Interviewer: What is the target, and where is its binding site?

Designer: It is a STAS domain-containing protein from Pseudonocardia. The site spans a helix, the following loop and a strand. All structures and outcomes here are computed rather than measured, so experiments could disagree.

Interviewer: The target sequence is: MATRRYEFRVDGRLSEAARSAFVGMRITEVPPQTIIDGDVLDESHLHGIIVQLQTLGITVVSVHPVPG

The starting minibinder, of 78 residues, is: SYSAENATVEIRDGIAYATYDGKTYVWDLNDPSEFYEFPDGIYLAPVKIEETEDYERYISFVITKDGSLKVYEYDIER

Modelled complex:
């Protein structure tokens, strides 16, 4: 997969430590959720973001590609 | 071997074998594309277990640095 923008919606707010795990991503709090969006470089990057969120105990609500 | 509530992972001779939800999955750990390192441990290459018009469903098997096994299911929307 080529570089593509993705949106990850998660429940709750991200702690300061959790925010630092997603360098290069835009993080927007939309209570009761948070949106993380940005460029995903390849398939392993996509899954790595999801796995990192899950290992941080963060509930992932949705993941989808977004236009430009 | 590594165990969780409904999953096991065994690594023998560079091959990882997982059992989850009554199904078996296999990875060749001599292939670096079959596992990934991250700060909290490693995860095996995610497996697509379902695909529909609306989403793809994956599982990932995570072995944390402390030796715990965790299994995550997640959807990626189309």

Each variant builds on the best design so far, the reference. What do binder mutations p.Tyr36Asn and p.Tyr43Val do?

Designer: Predicted affinity decreases. Originally, Tyr36 in strand 5 rests against target Ser44, while Tyr43 in strand 6 hydrogen-bonds to the target backbone at Ser44 and Gly48. The variant has no reliable pose, and neither mutation can be singled out.

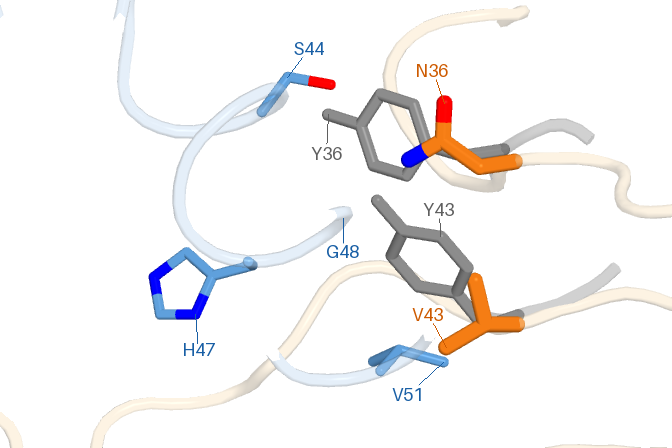
Mutations p.Tyr36Asn and p.Tyr43Val appear with old side chains gray, new ones orange, and target Ser44, Gly48 and Val51 blue. In every panel, a dashed line is a polar contact in that particular model; the discussion ignores those that don't recur across predictions.

Interviewer: What about p.Asp40Ala with p.Ile76Leu?

Designer: The pair decreases predicted affinity. Loop residue Asp40 hydrogen-bonds to target Thr55, and Ile76 in strand 9 nestles against target Leu46, Ile50 and Val63. The variant's placement is uncertain; either the lost carboxylate or the altered branching could matter.

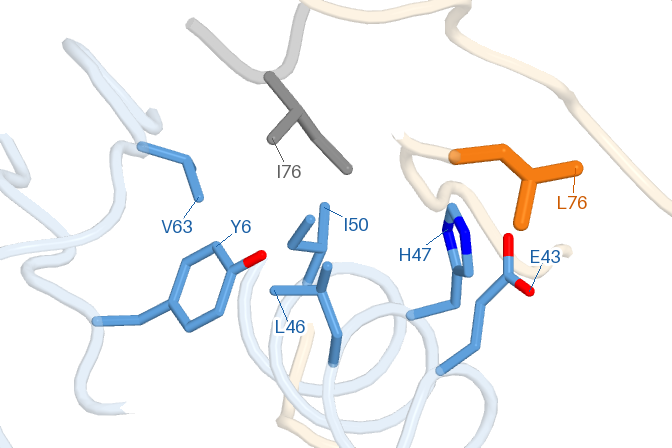
Mutation p.Ile76Leu is overlaid on the reference pose beside target Leu46, Ile50 and Val63.

Interviewer: And p.Tyr36Phe alone?

Designer: Predicted affinity increases, making this the reference. Both rings lie against target Ser44, suggesting that the hydroxyl is dispensable there.

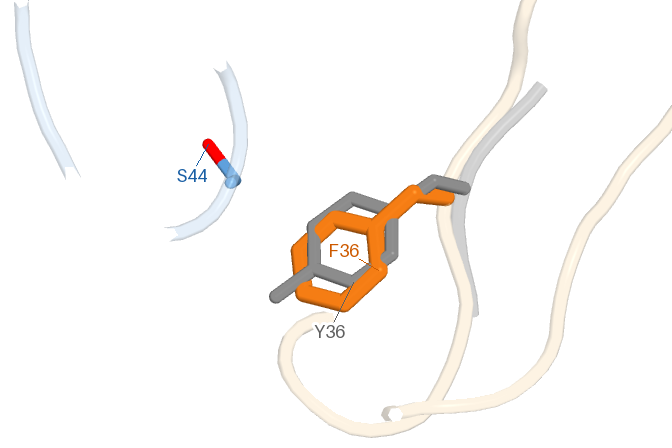
Mutation p.Tyr36Phe is shown beside target Ser44.

Interviewer: How do p.Glu37Arg, p.Pro39Lys and p.Val62Pro fare?

Designer: They increase predicted affinity and carry forward. Position 37 has no lasting contact either way, loop position 39 grazes target Thr55 instead of Gln52, and position 62 in strand 8 loses its faint contacts. Binder Tyr2 newly meets target Val60, Val61 and Ser62, so the benefit may be indirect.

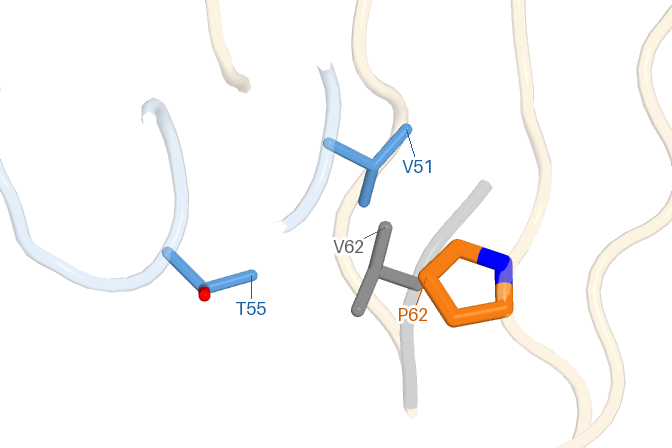
Mutation p.Val62Pro appears with target Val51 and Thr55.

Interviewer: What does p.Asp75Glu do?

Designer: Predicted affinity decreases sharply. Either acid, in strand 9, only brushes target Val63. Binder Tyr2 loses its new contacts while Tyr43 and Tyr72 gain others, but nothing local explains so large a drop.

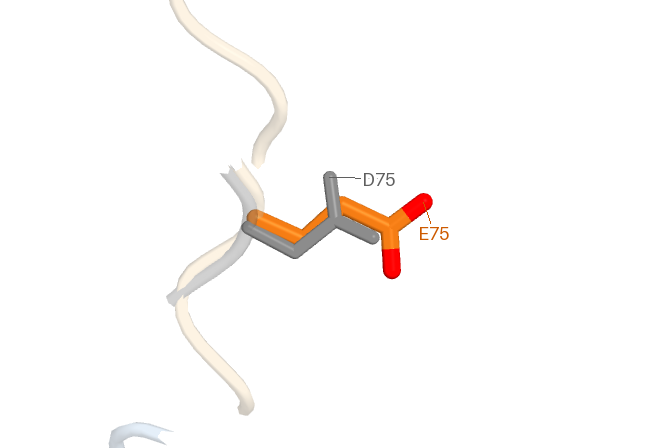
Mutation p.Asp75Glu has no target residue near enough to draw.

Interviewer: And p.Pro62Val with p.Tyr72Phe?

Designer: Predicted affinity increases, and both enter the reference. Restored Val62 contacts target Val51, while Phe72 in strand 9 keeps the tyrosine's contacts with target Gln54 and Thr55. Binder Tyr2 disengages, but Asp40 and Tyr43 gain hydrogen bonds to target Gln52 and Ser44, respectively. The two mutations' shares cannot be separated.

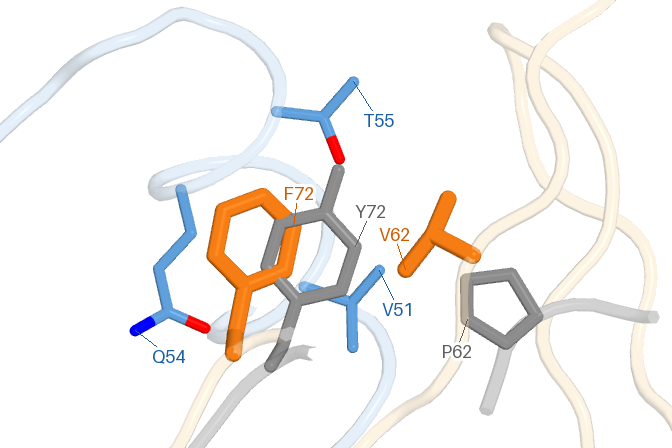
Mutations p.Pro62Val and p.Tyr72Phe appear with target Val51, Gln54 and Thr55.

Interviewer: What follows from p.Phe38Asp and p.Glu73Asp?

Designer: A large decrease in predicted affinity, with no dependable pose. Phe38 in strand 5 covers target Val51, Gln52 and Thr55, whereas binder Glu73 merely skims target Gln54. Putting a charge against that partly nonpolar patch is a plausible cause, though not isolated.

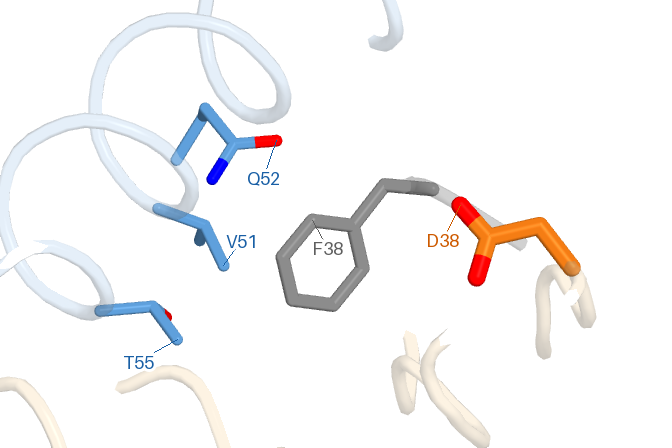
Mutation p.Phe38Asp is overlaid on the reference pose near target Val51, Gln52 and Thr55.

Interviewer: How about p.Tyr43Ser?

Designer: Predicted affinity decreases steeply, and the binder cannot be placed confidently. The tyrosine lies against target His47, Gly48 and Val51 while hydrogen-bonding to the helix backbone. Serine retains a hydroxyl but probably lacks the necessary reach and surface.

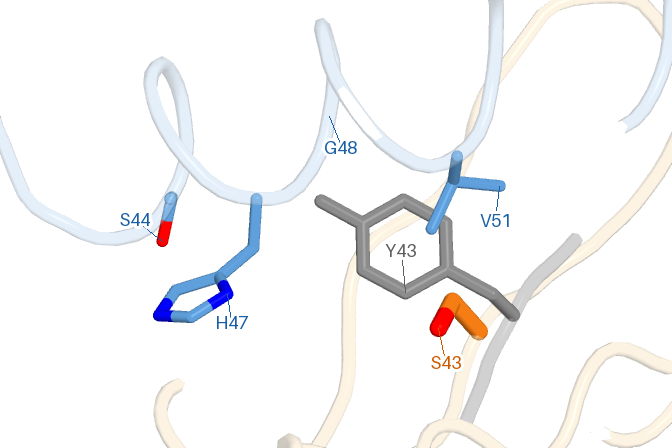
Mutation p.Tyr43Ser is shown with target Ser44, His47, Gly48 and Val51.

Interviewer: What about p.Val62Ile, p.Phe72Asn and p.Glu73Gly?

Designer: Together they decrease predicted affinity. In a shifted pose, position 62 moves from target Val51 to Gln54, and Gly73 grazes target Val60. Asn72 hydrogen-bonds to target Gln54 and the Val60 backbone, which may not repay the lost aromatic packing.

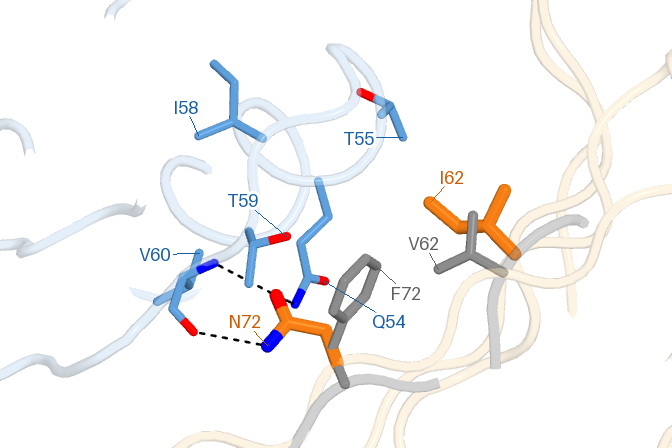
Mutations p.Phe72Asn and p.Val62Ile appear near target Gln54 and Val60, with the old binder overlaid on the new pose.

Interviewer: What does p.Asp75Glu do in the current reference?

Designer: Predicted affinity is essentially unchanged, so Asp75 stays. Both side chains again hardly reach target Val63. The earlier penalty apparently depends on the surrounding sequence.

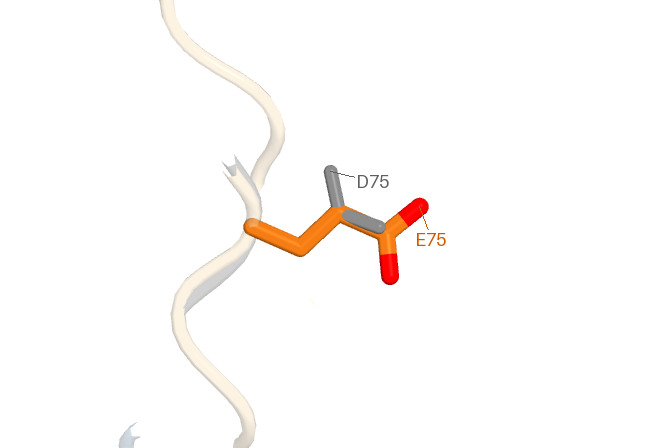
Mutation p.Asp75Glu is drawn without target residues, none being close enough.

Interviewer: And p.Pro46Tyr?

Designer: Predicted affinity decreases. This loop proline sits against target His47; tyrosine keeps that contact and adds target Glu43. However, binder Asp40 loses its hold on target Gln52 and Thr55, so the larger ring may unsettle the fit elsewhere.

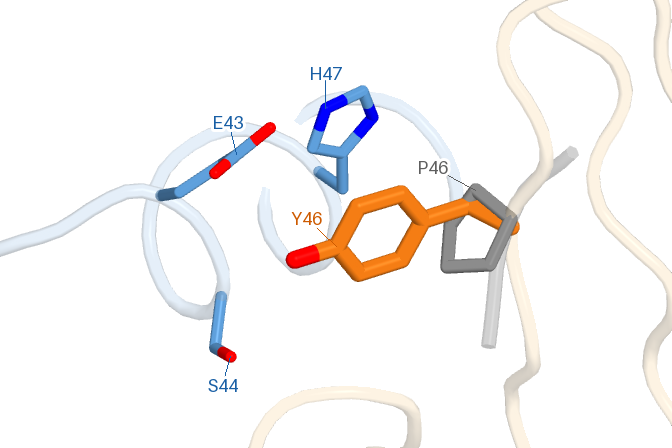
Mutation p.Pro46Tyr appears beside target Glu43, Ser44 and His47.

Interviewer: How do p.Phe36Tyr and p.Phe38Ile compare?

Designer: They greatly decrease predicted affinity. Position 36 still meets target Ser44, but Ile38 only grazes target Val51, giving up the ring's broad coverage. Hydrophobicity alone may be insufficient there, although the variant also reverses a favorable mutation at 36.

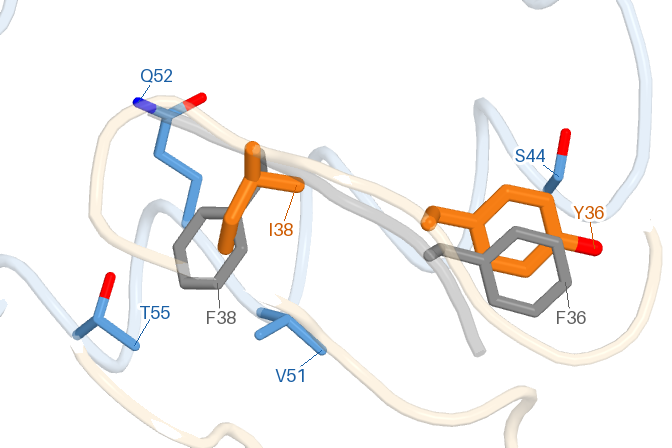
Mutations p.Phe38Ile and p.Phe36Tyr appear with target Ser44, Val51, Gln52 and Thr55.

Interviewer: What about p.Pro46Ala with p.Glu73Asp?

Designer: Predicted affinity decreases markedly, and no trustworthy pose emerges. Alanine removes the ring that meets target His47 and may loosen the loop. Binder Glu73 has little target contact, but both variants shortening it fare badly, so it cannot be dismissed.

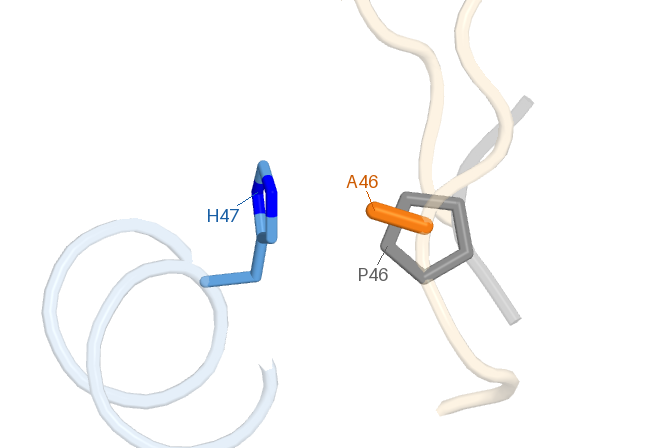
Mutation p.Pro46Ala is shown beside target His47.

Interviewer: And p.Pro46Ser, p.Phe72Tyr and p.Ile76Asn?

Designer: Predicted affinity decreases. The binder docks differently: position 46 switches from target His47 to Gln54, and position 72 goes the opposite way. Asn76 makes no stable contact, consistent with a polar amide being poorly suited to isoleucine's hydrophobic patch.

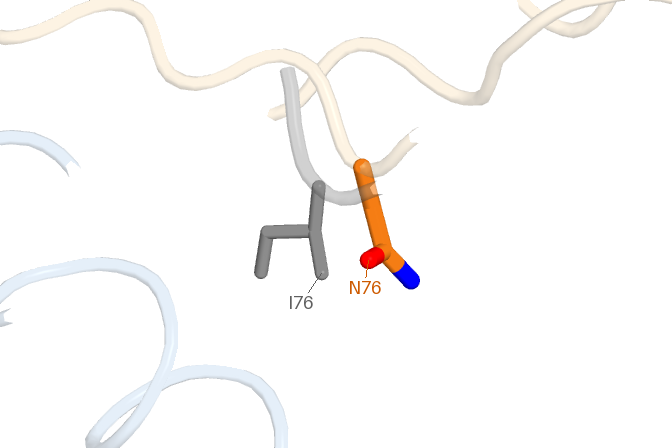
Mutation p.Ile76Asn appears with the old binder overlaid on the new pose and no target residue nearby.

Interviewer: What happens with p.Pro46Arg?

Designer: There is a large decrease in predicted affinity. Packing against target His47 gives way to a hydrogen bond with target Ser44, the pose shifts, and binder Asp40 loses contacts. Every variant replacing this proline fares worse, suggesting that its compact, rigid ring matters.

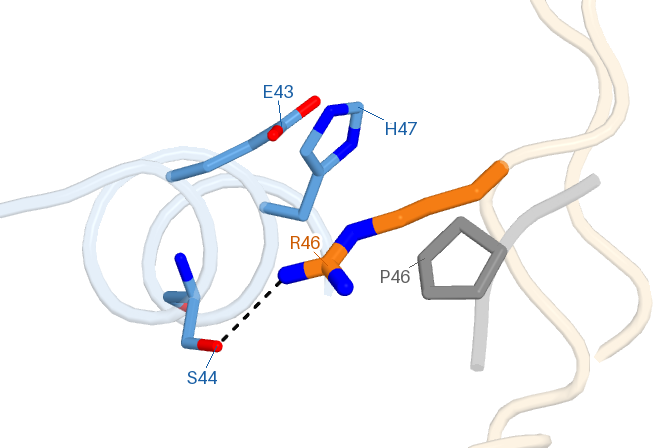
Mutation p.Pro46Arg appears with target Glu43, Ser44 and His47.

Interviewer: How about p.Phe36Asn with p.Tyr74His?

Designer: These decrease predicted affinity. Asn36 trades packing for a hydrogen bond with target Ser44. In strand 9, His74 retains the hydrogen bond to target His47 and contact with Ile50, but loses packing against His47 and Gln54. Reduced nonpolar surface could explain the result.

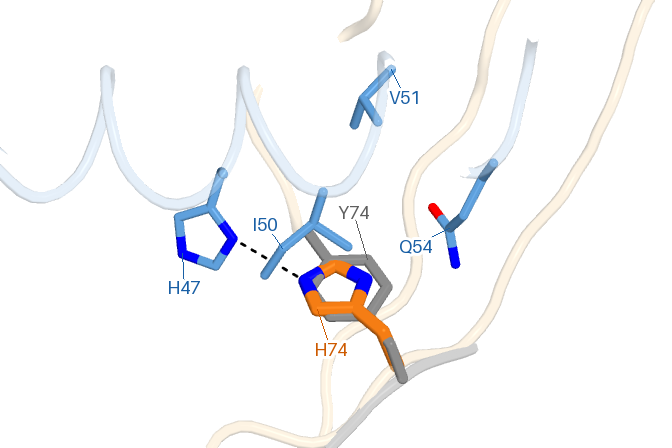
Mutation p.Tyr74His is shown with target His47, Ile50, Val51 and Gln54.

Interviewer: And p.Val62Phe, p.Phe72Ser and p.Arg78Gly?

Designer: Predicted affinity decreases strongly, leaving the pose unresolved. Phe62 may crowd target Val51 where valine fits, and Ser72 lacks the ring that meets target Gln54 and Thr55. The binder's terminal Arg78 only skims target Pro65, making its loss a less obvious cause.

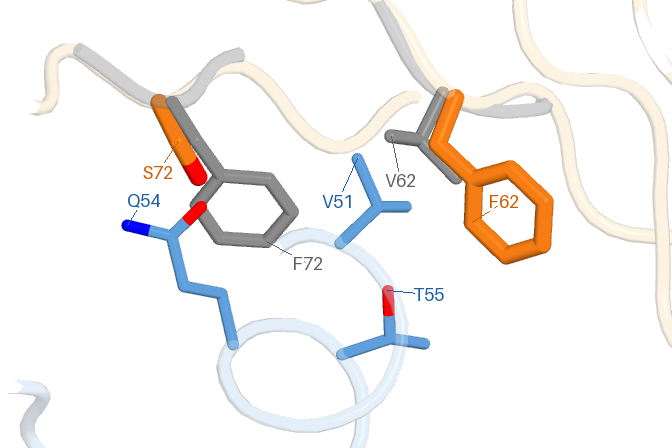
Mutations p.Val62Phe and p.Phe72Ser are overlaid on the reference pose near target Val51, Gln54 and Thr55.

Interviewer: What do p.Asp75Glu and p.Glu77Trp do together?

Designer: Predicted affinity increases, giving a new reference. Position 75, previously marginal, forms backbone hydrogen bonds with the backbone of target Val61 and Val63, as paired strands do. Trp77 preserves the glutamate's backbone bond to target Val63 and packing against His64. The pose shifts, bringing binder Phe36 onto target Val51 and binder Tyr43 onto target Gln54. Since p.Asp75Glu alone is neutral in this background, tryptophan seems responsible, alone or in combination, perhaps because its broad ring suits the histidine.

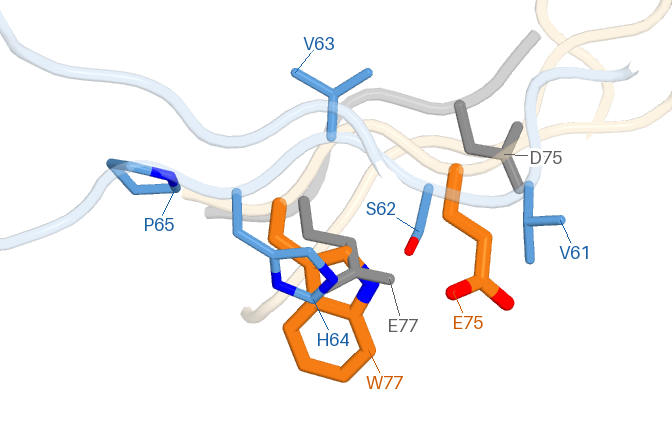
Mutations p.Glu77Trp and p.Asp75Glu appear along target Val61 through Pro65.

Interviewer: What about p.Ser60Asn, p.Phe72Tyr and p.Trp77Glu?

Designer: Predicted affinity decreases substantially. In strand 8, Asn60 loses serine's hydrogen bond to target Gln54. As the pose shifts, position 72 leaves target Gly57 and Thr59 for Thr55. Glu77 keeps tryptophan's partners, so contacts alone do not reveal its share of the loss.

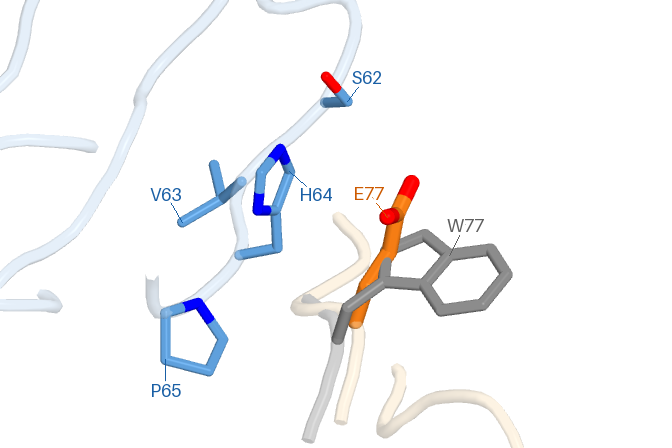
Mutation p.Trp77Glu is shown with target Ser62, Val63, His64 and Pro65.

Interviewer: Which design is best overall?

Designer: The one carrying p.Tyr36Phe, p.Glu37Arg, p.Pro39Lys, p.Tyr72Phe, p.Asp75Glu and p.Glu77Trp. Its predicted affinity increases greatly over the start, and its interface is modelled confidently.

Its sequence is: SYSAENATVEIRDGIAYATYDGKTYVWDLNDPSEFFRFKDGIYLAPVKIEETEDYERYISFVITKDGSLKVFEYEIWR

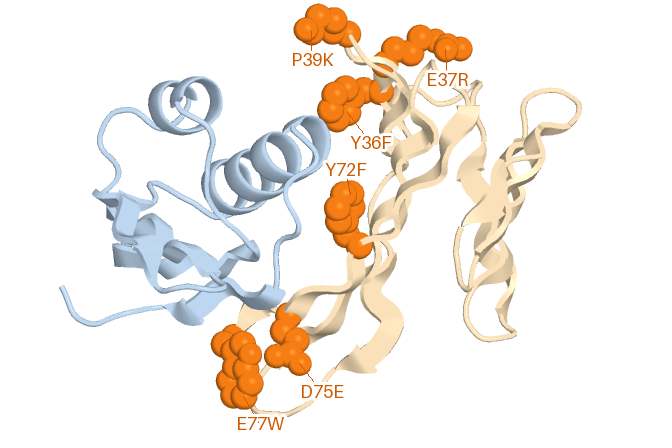
The final complex shows the target in pale blue, the binder in pale orange, and side chains differing from the start as orange spheres.

Interviewer: So what does this target want from a binder?

Designer: The predictions favor aromatic rings over its helix and backbone pairing along its strand. Binder Phe36, Phe38 and Tyr43 together cover target Val51, Gln54 and Thr55, with binder Tyr43 and the small, polar Ser60 hydrogen-bonding to that glutamine.

In strand 9, Phe72 reaches the target loop, while aromatic Tyr74 and branched, hydrophobic Ile76 meet target Ile50. Binder Glu75 and Trp77 pair with the target strand through their backbones, and the tryptophan rests against target His64.

The predictions also favor keeping binder Pro46, although its replacements all precede the pose shift that comes with Trp77. They disfavor variants that swap the interface rings or Ile76 for small or polar residues, even when new hydrogen bonds form.